The feature that stands out on this surface is a glutamate near the end of a target helix: four different side chains of the starting binder gather around it. Close by lie greasy patches, more acidic side chains and a short loop with exposed backbone. The target is the ribosomal-protein-alanine acetyltransferase of Shimia thalassica, or perhaps one domain of it. Every structure and every effect on binding described here was computed by a structure prediction model; none was measured in a laboratory.

The target's sequence: MIPAGVLQFAPSTEASAIELAELRALAMKPGLTRLGRYDDTRVRSRFLETFSPEHTTQVLDNGLLAAFFVLREQDDHLLLDHLYVHPDWQGQNIGRRVINHVIDQSSTKGLPVRLMALKESPANQFYQSCGFHKTGETAFDILYERPLP

The starting binder, a minibinder of 93 residues: MEELFSEEQESLVARAEATRDEAEFRRLFLRVRRLYREAKEEDPDSEEAKVLEAIFYYFIYIRVRRREAGGGGPVSISIYDFIKSGRYLKWRQ

The two are predicted to dock like this:
Amino acid sequence: MIPAGVLQFAPSTEASAIELAELRALAMKPGLTRLGRYDDTRVRSRFLETFSPEHTTQVLDNGLLAAFFVLREQDDHLLLDHLYVHPDWQGQNIGRRVINHVIDQSSTKGLPVRLMALKESPANQFYQSCGFHKTGETAFDILYERPLP
Amino acid sequence: MEELFSEEQESLVARAEATRDEAEFRRLFLRVRRLYREAKEEDPDSEEAKVLEAIFYYFIYIRVRRREAGGGGPVSISIYDFIKSGRYLKWRQ
């Protein structure tokens, strides 16, 4: 396990597509394997077909890709759409460090933050601890918002 | 078979199959990905979009197989056999 240092948040580019696909495949592999649904070409192809760098932020630790996430600015909120953490950085609070970055953007832009978490996921307790509160639900997801202070 | 692939498409595939240089492969892949997305945006049902889709999935497949084998070894399946197998069709969606 590599202790994370100071993280750099950098915009993505089309040139990053392959490396991001590799990170996502690594992050998803244990879950997909348990479900009997892991296919190494499919998981990469699904990402690479639709990836667009315009809302994607890379999280770097000394130039190494530790995570990436998608943050979309909407008319009245910021939407945190995806977050993937490289397995080698698990246990380093990367998720909270990303959320703190997003909260700083929320303050700067004057917009609340919204996201969704699967029902029964441990992510629900994590987001609540970060100041998100439930605003609704779908058949599969809990909707969250963190309002401006 | 020029009916299936343009000269540019054949060249891209041949270069990707031959190269042992990861940086060159990445440049070839990014070009195929761009061509595929442009063709799909213009007309996803066109023959060009369908051919580029097959090449796109093929590049990902051979890259994965080469990494599994420890680097830039020879390609074990041709683009034609890959298309005939139809395995990439189940990866769509």
């Amino acid at each position: 396990m590599i202790p994370a240092g100071v993280l750099q948040f950098a915009p993505s580019t089309e040139a990053s597509a392959i490396e991001l696909a590799e990170l996502r495949a690594l992050a998803m592999k244990p879950g997909l394997t348990r479900l009997g649904r892991y296919d190494d070409t499919r998981v990469r192809s699904r990402f690479l077909e639709t990836f667009s760098p315009e809302h994607t932020t890379q999280v770097l630790d000394n130039g190494l890709l530790a995570a990436f996430f998608v943050l979309r600015e909407q008319d009245d909120h910021l939407l945190l759409d995806h977050l993937y953490v490289h397995p080698d950085w698990q246990g380093q609070n990367i998720g909270r460090r990303v959320i703190n970055h997003v909260i700083d953007q929320s303050s700067t832009k004057g917009l609340p933050v919204r996201l969704m978490a699967l029902k029964e996921s441990p992510a629900n307790q994590f987001y609540q601890s970060c100041g998100f509160h439930k605003t609704g639900e779908t058949a599969f997801d809990i909707l969250y918002e963190r309002p401006l202070p | 078979m020029e009916e299936l692939f343009s000269e540019e498409q054949e060249s891209l595939v041949a270069r990707a199959e031959a190269t042992r240089d990861e940086a060159e492969f990445r440049r070839l892949f990014l070009r195929v990905r761009r061509l595929y997305r442009e063709a799909k945006e213009e007309d996803p049902d066109s023959e060009e979009a369908k051919v580029l889709e097959a090449i796109f999935y093929y590049f990902i497949y051979i890259r994965v197989r080469r990494r599994e084998a420890g680097g830039g070894g020879p390609v074990s399946i041709s683009i034609y056999d890959f298309i005939k197998s139809g395995r990439y069709l189940k990866w769509r969606q």

The glutamate is the target's Glu49. In the starting model, the binder's Tyr36, Lys40, Phe56 and Tyr57 all touched it. The binder's helix 2 also placed Phe29 on the target's Ile18 and Leu48, and Arg33 and Arg37 beside the target's Glu14 and the loop at Phe51. Helix 3 laid Ile60 over the target's Thr41, Ser45 and Leu48, while Trp91 on helix 5 covered the target's Asp39, Thr41 and Arg42. In each trial below, mutations were made in the parent, meaning the best design so far.

Trial 1 combined isoleucine 60 to asparagine with arginine 67 to lysine. Carrying both, the binder was predicted to form a far weaker interaction with the target than the parent did, so the parent stayed. Ile60 had rested on the target's Thr41, Ser45 and Leu48, whereas Arg67 only grazed Glu22. With the pair in place, the model found no dependable placement for the binder. A polar asparagine probably suits this largely buried spot poorly, though the trial did not separate the two mutations.

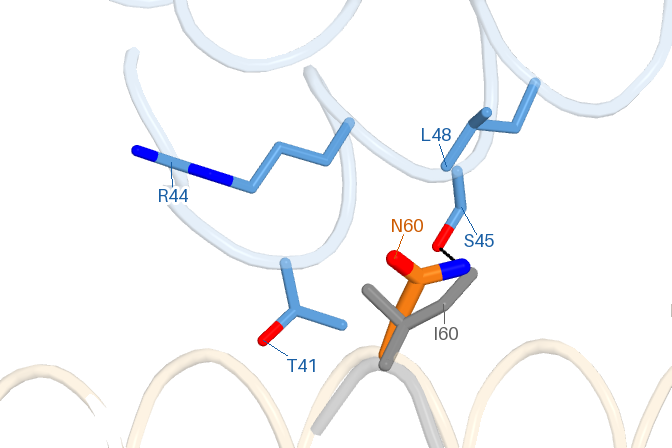
Isoleucine 60 to asparagine in the binder, near the target's Thr41, Arg44, Ser45 and Leu48; the old side chain is gray, the new one orange and the target's residues blue. In every panel, a dashed line is a polar contact in that particular model; the text goes by what most predictions agree on, which may be fewer bonds.

Trial 2 was arginine 37 to tryptophan. Once it was introduced, the binder became a much weaker binder by prediction, and the parent was kept. Arg37 had formed a salt bridge with the target's Glu14 and a hydrogen bond to the backbone of Phe51. Tryptophan carries no positive charge to answer Glu14, which may be why the modelled complex lost its definition.

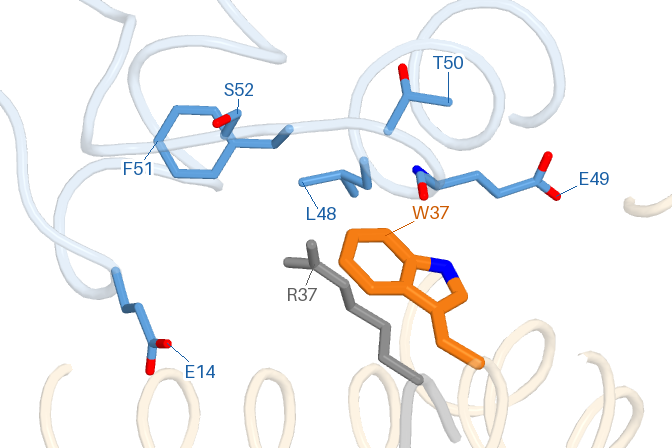
Arginine 37 to tryptophan in the binder, near the target's Glu14, Leu48, Glu49, Thr50, Phe51 and Ser52.

Trial 3 joined isoleucine 62 to leucine and arginine 63 to isoleucine. Predicted affinity for the target improved, and this double mutant became the new parent. Residue 62 had no steady contact before or after. At 63, a salt bridge with the target's Glu22 gave way to packing on Ile18. Val64 also gained contact with the target's Arg44, while Arg65 lost its salt bridge with Asp40 and Tyr61 its contact with Thr41. A nonpolar side chain plausibly suits Ile18 better than a charged one, but the mutations were not tested apart.

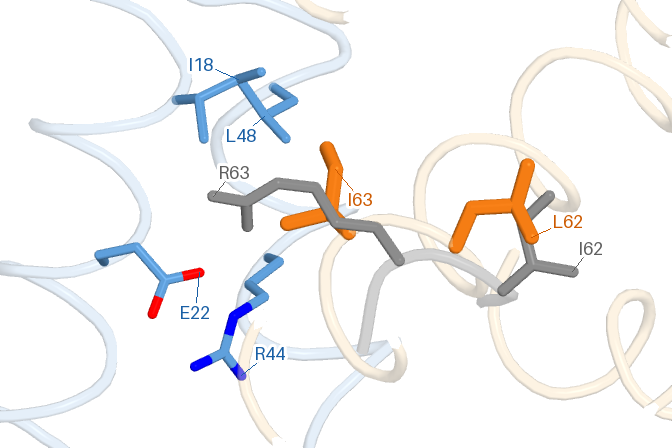
Arginine 63 to isoleucine and isoleucine 62 to leucine in the binder, near the target's Ile18, Glu22, Arg44 and Leu48.

Trial 4 was phenylalanine 29 to asparagine. Per the model, binding moved sharply downward relative to the parent, which was retained. Phe29 had been seated against the target's Ile18 and Leu48, two nonpolar side chains. Asparagine is smaller and polar, so it likely could not replace that greasy contact, and no reliable pose emerged.

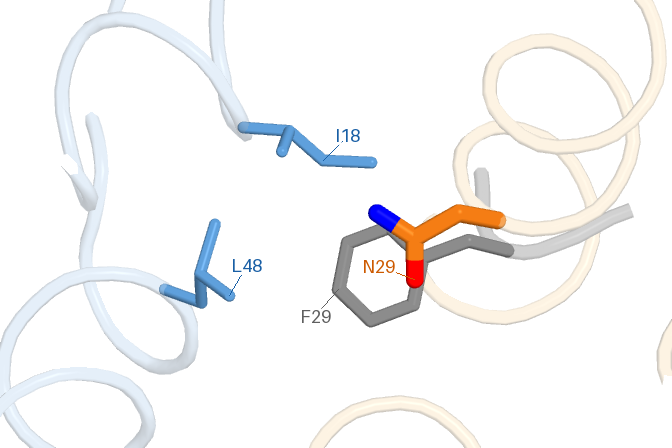
Phenylalanine 29 to asparagine in the binder, near the target's Ile18 and Leu48.

Trial 5 paired phenylalanine 29 to lysine with arginine 67 to valine. Model output: severely impaired binding to the target, and the parent was unchanged. Phe29 still covered Ile18 and Leu48 in the parent, and Arg67 now made salt bridges with the target's Glu22 and Asp40, although it also sat near the like-charged Arg44. The variant gave no trustworthy pose. A charged lysine against two nonpolar side chains is a likely contributor, but the lost arginine may have mattered too.

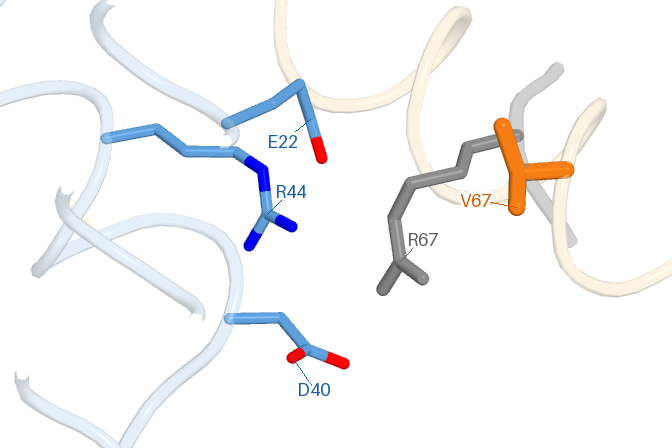
Arginine 67 to valine in the binder, laid onto the earlier design's pose, near the target's Glu22, Asp40 and Arg44.

Trial 6 combined arginine 37 to histidine with isoleucine 63 to phenylalanine. The resulting binder was predicted to interact with the target more weakly than the parent, which therefore stood. His37 made a hydrogen bond to the backbone of the target's Glu49, where Arg37 had made only slight contact in this parent. Phe63 kept the packing on Ile18 and added Glu22. Elsewhere, the backbone hydrogen bond from the binder's Gln93 to the target's Arg46 disappeared. Most listed contacts at the mutated positions were kept or gained, so they do not explain the decline.

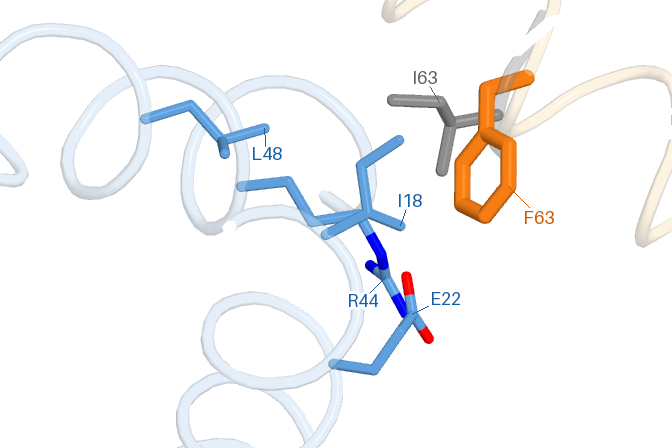
Isoleucine 63 to phenylalanine in the binder, near the target's Ile18, Glu22, Arg44 and Leu48.

Trial 7 joined arginine 67 to leucine and tryptophan 91 to leucine. With both introduced, the binder was expected to be neither tighter nor weaker, to within the model's resolution, and the parent remained. Leu67 gave up the salt bridges with Glu22 and Asp40 but still packed on Glu22. Leu91 lost touch with Asp39 yet kept Thr41 and Arg42, and Lys90 gained a backbone hydrogen bond to Arg42. These gains and losses may roughly have cancelled.

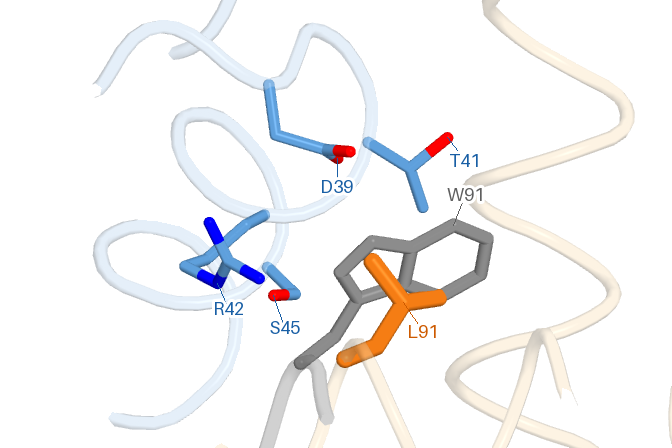
Tryptophan 91 to leucine in the binder, near the target's Asp39, Thr41, Arg42 and Ser45.

Trial 8 put phenylalanine 29 to tryptophan together with tryptophan 91 to tyrosine. Predicted affinity for the target worsened, and the parent was kept. Trp29 still covered Ile18 and Leu48, and Tyr91 still packed on Asp39, Thr41 and Arg42, though without the hydrogen bond to Asp39. Arg37 even regained its salt bridge with Glu14. The lost hydrogen bond could have contributed, but the contacts do not account for the result convincingly.

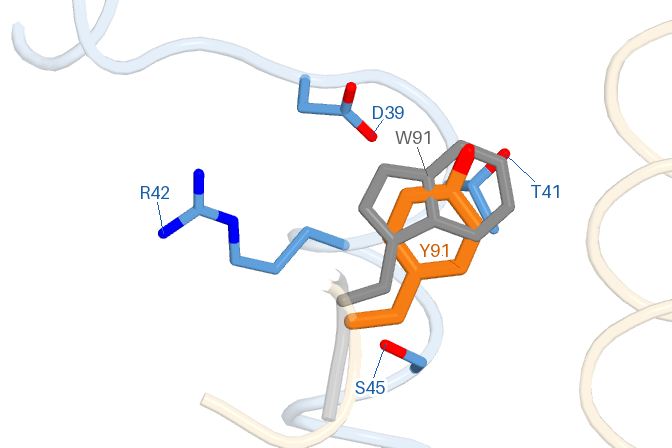
Tryptophan 91 to tyrosine in the binder, near the target's Asp39, Thr41, Arg42 and Ser45.

Trial 9 combined tryptophan 91 to leucine with glutamine 93 to arginine. Per the model, binding moved neither up nor down appreciably, so the parent stayed. Leu91 again held Thr41 and Arg42 without Asp39. Residue 93 kept its backbone hydrogen bond to the target's Arg46 but lost the one to Arg42. Since these bonds come from the backbone, the new side chain may matter little there.

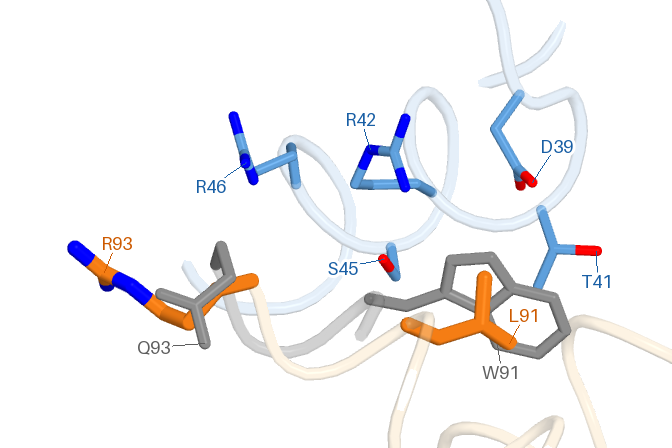
Tryptophan 91 to leucine and glutamine 93 to arginine in the binder, near the target's Asp39, Thr41, Arg42, Ser45 and Arg46.

Trial 10 was isoleucine 60 to valine. Model output: improved binding to the target, and the mutant became the new parent. Val60 kept the contacts with the target's Thr41, Ser45 and Leu48 and added Arg44. Valine is nonpolar like isoleucine but slightly smaller, which may let it settle better here.

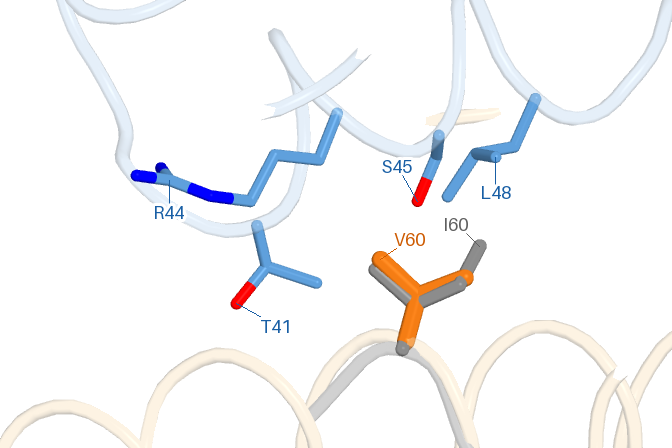
Isoleucine 60 to valine in the binder, near the target's Thr41, Arg44, Ser45 and Leu48.

Trial 11 was arginine 87 to lysine. Its predicted interaction with the target roughly matched the parent's, and the parent was not replaced. Arg87 had no steady contact, whereas Lys87 formed a salt bridge with the target's Asp39. At the same time, the binder's Glu53 came close to the like-charged Glu49. That repulsion might have offset the new salt bridge.

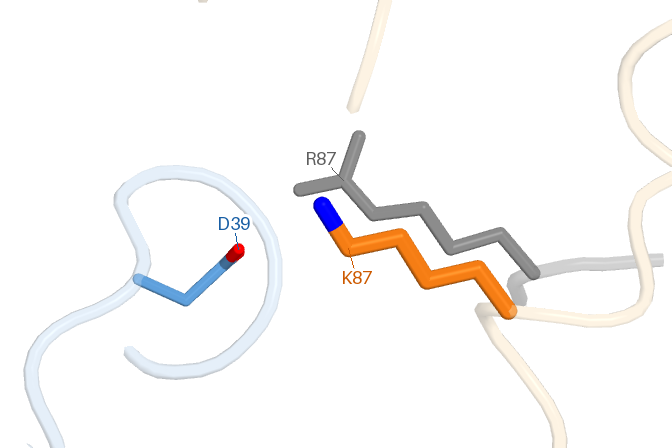
Arginine 87 to lysine in the binder, near the target's Asp39.

Trial 12 joined phenylalanine 29 to leucine and phenylalanine 56 to threonine. These made the binder a far weaker one in the prediction, and the parent was retained. Phe29 had covered Ile18 and Leu48, while Phe56 had packed on Leu48 and Glu49. The variant had no well-defined pose. Losing two aromatic side chains around Leu48 probably hurt, but the trial cannot say which loss weighed more.

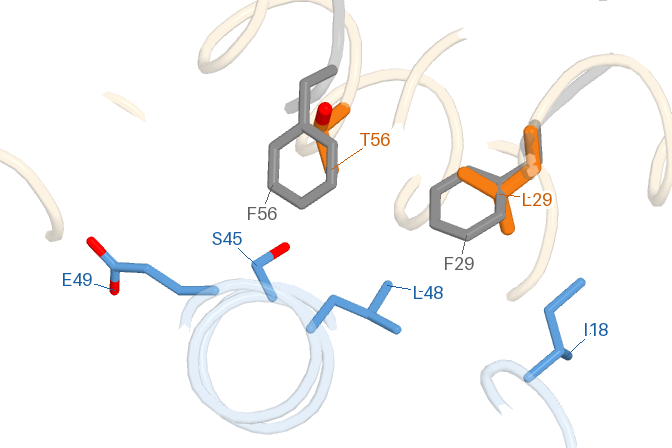
Phenylalanine 29 to leucine and phenylalanine 56 to threonine in the binder, near the target's Ile18, Ser45, Leu48 and Glu49.

Trial 13 was arginine 33 to lysine. Computed affinity for the target worsened, leaving the parent in place. Lys33 kept the salt bridge with Glu14 and the hydrogen bond to the backbone of Phe51. It lost the hydrogen bond to the backbone of Leu48 and the packing on Phe51. Equal charge was evidently not enough in the model; arginine's larger, more versatile head group probably serves this spot better.

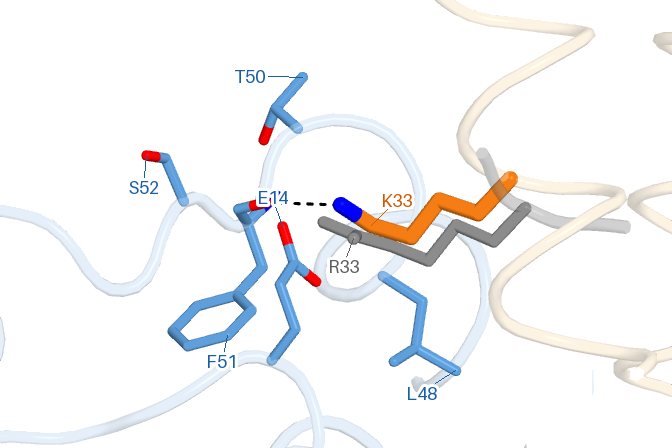
Arginine 33 to lysine in the binder, near the target's Glu14, Leu48, Thr50, Phe51 and Ser52.

Trial 14 was tyrosine 36 to glutamate. Relative to the parent, predicted binding moved steeply downward, and the parent was kept. Tyr36 had both packed on the target's Glu49 and hydrogen-bonded to it. Glu36 instead set a negative charge beside a negative charge, and Arg37 lost its hydrogen bond to the backbone of Phe51. Repulsion is the likely chief cause.

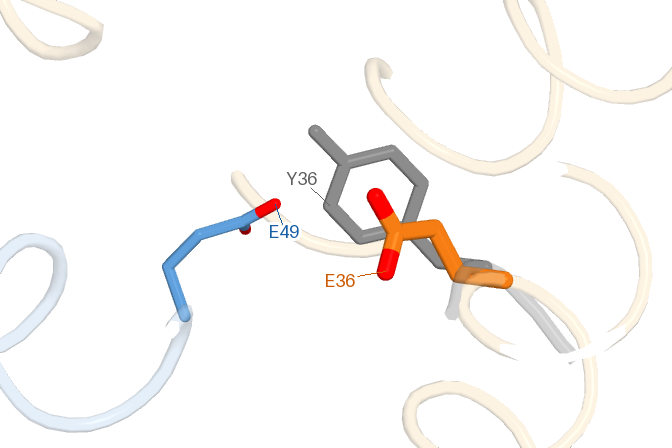
Tyrosine 36 to glutamate in the binder, near the target's Glu49.

Trial 15 was tyrosine 58 to phenylalanine. Model output showed essentially unaltered binding to the target, so the parent stayed. Neither side chain had a steady target contact, which fits the flat result. Trp91 regained a hydrogen bond to Asp39, with no clear benefit.

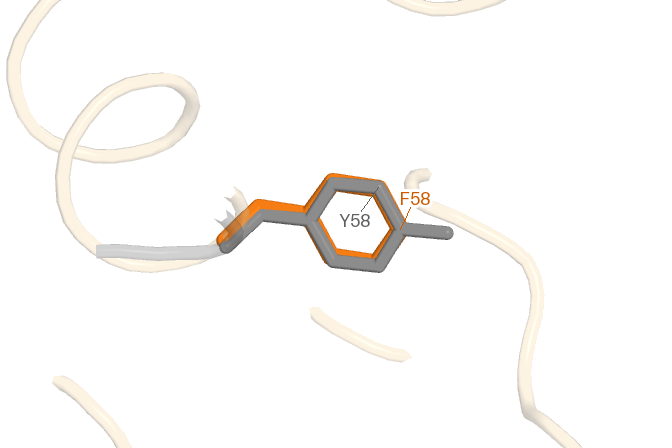
Tyrosine 58 to phenylalanine in the binder, with no target residue close enough to be drawn.

Trial 16 combined leucine 30 to isoleucine with arginine 67 to tyrosine. The binder's predicted interaction with the target was about as strong as the parent's, and the parent was unchanged. Ile30 packed on Glu14, and Tyr67 exchanged a salt bridge with Glu22 for packing on Ile18 and Glu22. Against that, Arg26 lost its contact with Ile18 and Val60 its contact with Leu48. The exchanges may simply have balanced.

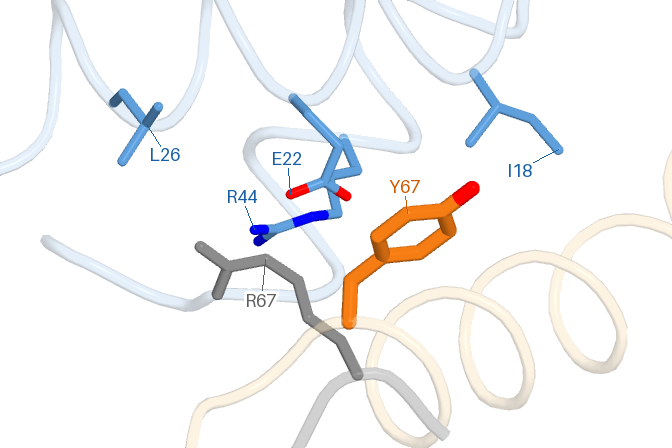
Arginine 67 to tyrosine in the binder, near the target's Ile18, Glu22, Leu26 and Arg44.

Trial 17 paired arginine 26 to glutamine with tryptophan 91 to leucine. With these, the binder was predicted to be tighter, and it became the new parent. Gln26 kept its packing on Ile18 and added a hydrogen bond to the backbone of the target's Ala15. Leu91 gave up Asp39, held Thr41 and Arg42, and gained a backbone hydrogen bond to Arg46. Arg65 regained its salt bridge with Asp40. The new hydrogen bond from uncharged, polar Gln26 may have helped, but credit cannot be divided between the two mutations.

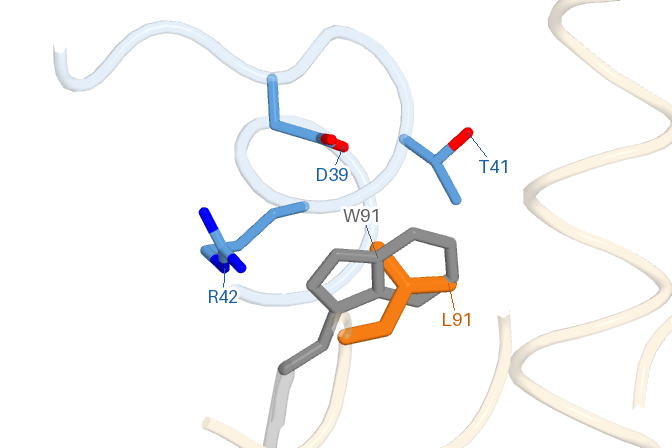
Tryptophan 91 to leucine in the binder, near the target's Asp39, Thr41 and Arg42.

Trial 18 joined glutamine 26 to phenylalanine and tyrosine 36 to valine. Predicted affinity for the target worsened, and the parent was kept. Phe26 packed on Glu14 and Ile18 but lost the hydrogen bond to Ala15. Val36 hardly reached Glu49, ending both the packing and the hydrogen bond there. Valine cannot form a side-chain hydrogen bond, a plausible part of the cost.

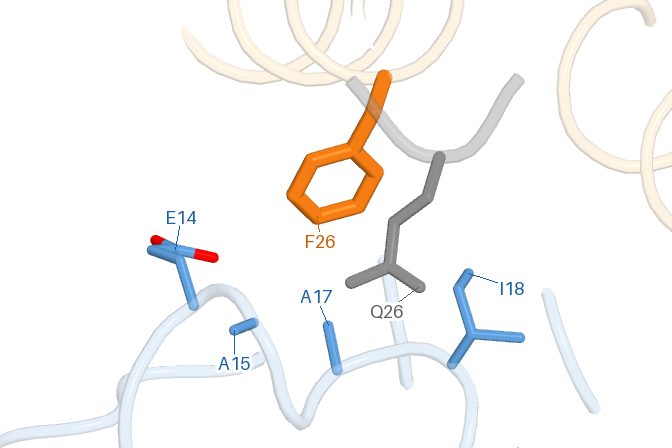
Glutamine 26 to phenylalanine in the binder, near the target's Glu14, Ala15, Ala17 and Ile18.

The best design overall was therefore the one from trial 17, carrying glutamine 26, valine 60, leucine 62, isoleucine 63 and leucine 91. It was predicted to bind far better than the starting binder, with a confidently modelled interface: MEELFSEEQESLVARAEATRDEAEFQRLFLRVRRLYREAKEEDPDSEEAKVLEAIFYYFVYLIVRRREAGGGGPVSISIYDFIKSGRYLKLRQ

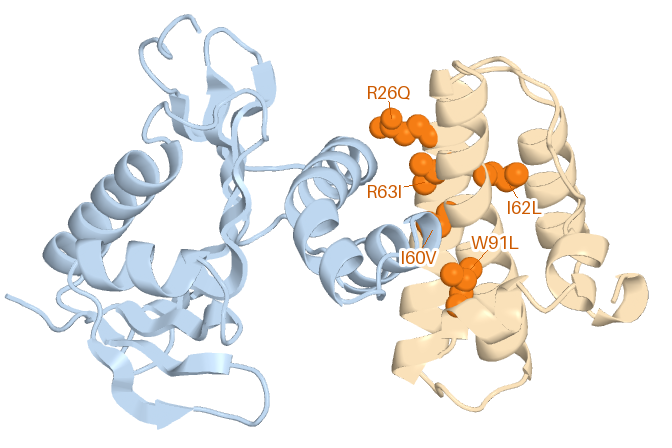
The whole final complex, with the target pale blue, the binder pale orange and the side chains that differ from the start shown as orange spheres.

What this target wants from a binder, as far as the predictions go, is a greasy core framed by well-matched polar contacts. At position 29 they favor phenylalanine against the target's Ile18 and Leu48: asparagine alone was heavily penalized, and lysine, leucine and tryptophan each appeared only in weaker pairs. Position 60 favors a compact nonpolar side chain, with valine ahead of isoleucine. Position 63 seems to suit isoleucine over Ile18, though that gain came alongside another mutation. Phe56 is probably worth keeping, but it was never tested alone.

Around the charged residues, the predictions favor arginine at 33, where lysine fell short, and tyrosine at 36, where glutamate beside the target's Glu49 was strongly disfavored. Arginine at 37 also looks preferable: tryptophan did badly, and histidine was tested only in a pair. Glutamine at 26 is promising for its reach to the backbone of Ala15, again without isolated proof.

Other positions look more forgiving. Leucine at 91 was neutral in two pairs and part of a better third, while position 67 accepted leucine or tyrosine in pairs that held level. The clearest things to avoid are polar replacements in the greasy core and negative charge facing Glu49. A new contact is not a guaranteed gain either, as the salt bridge from Lys87 showed.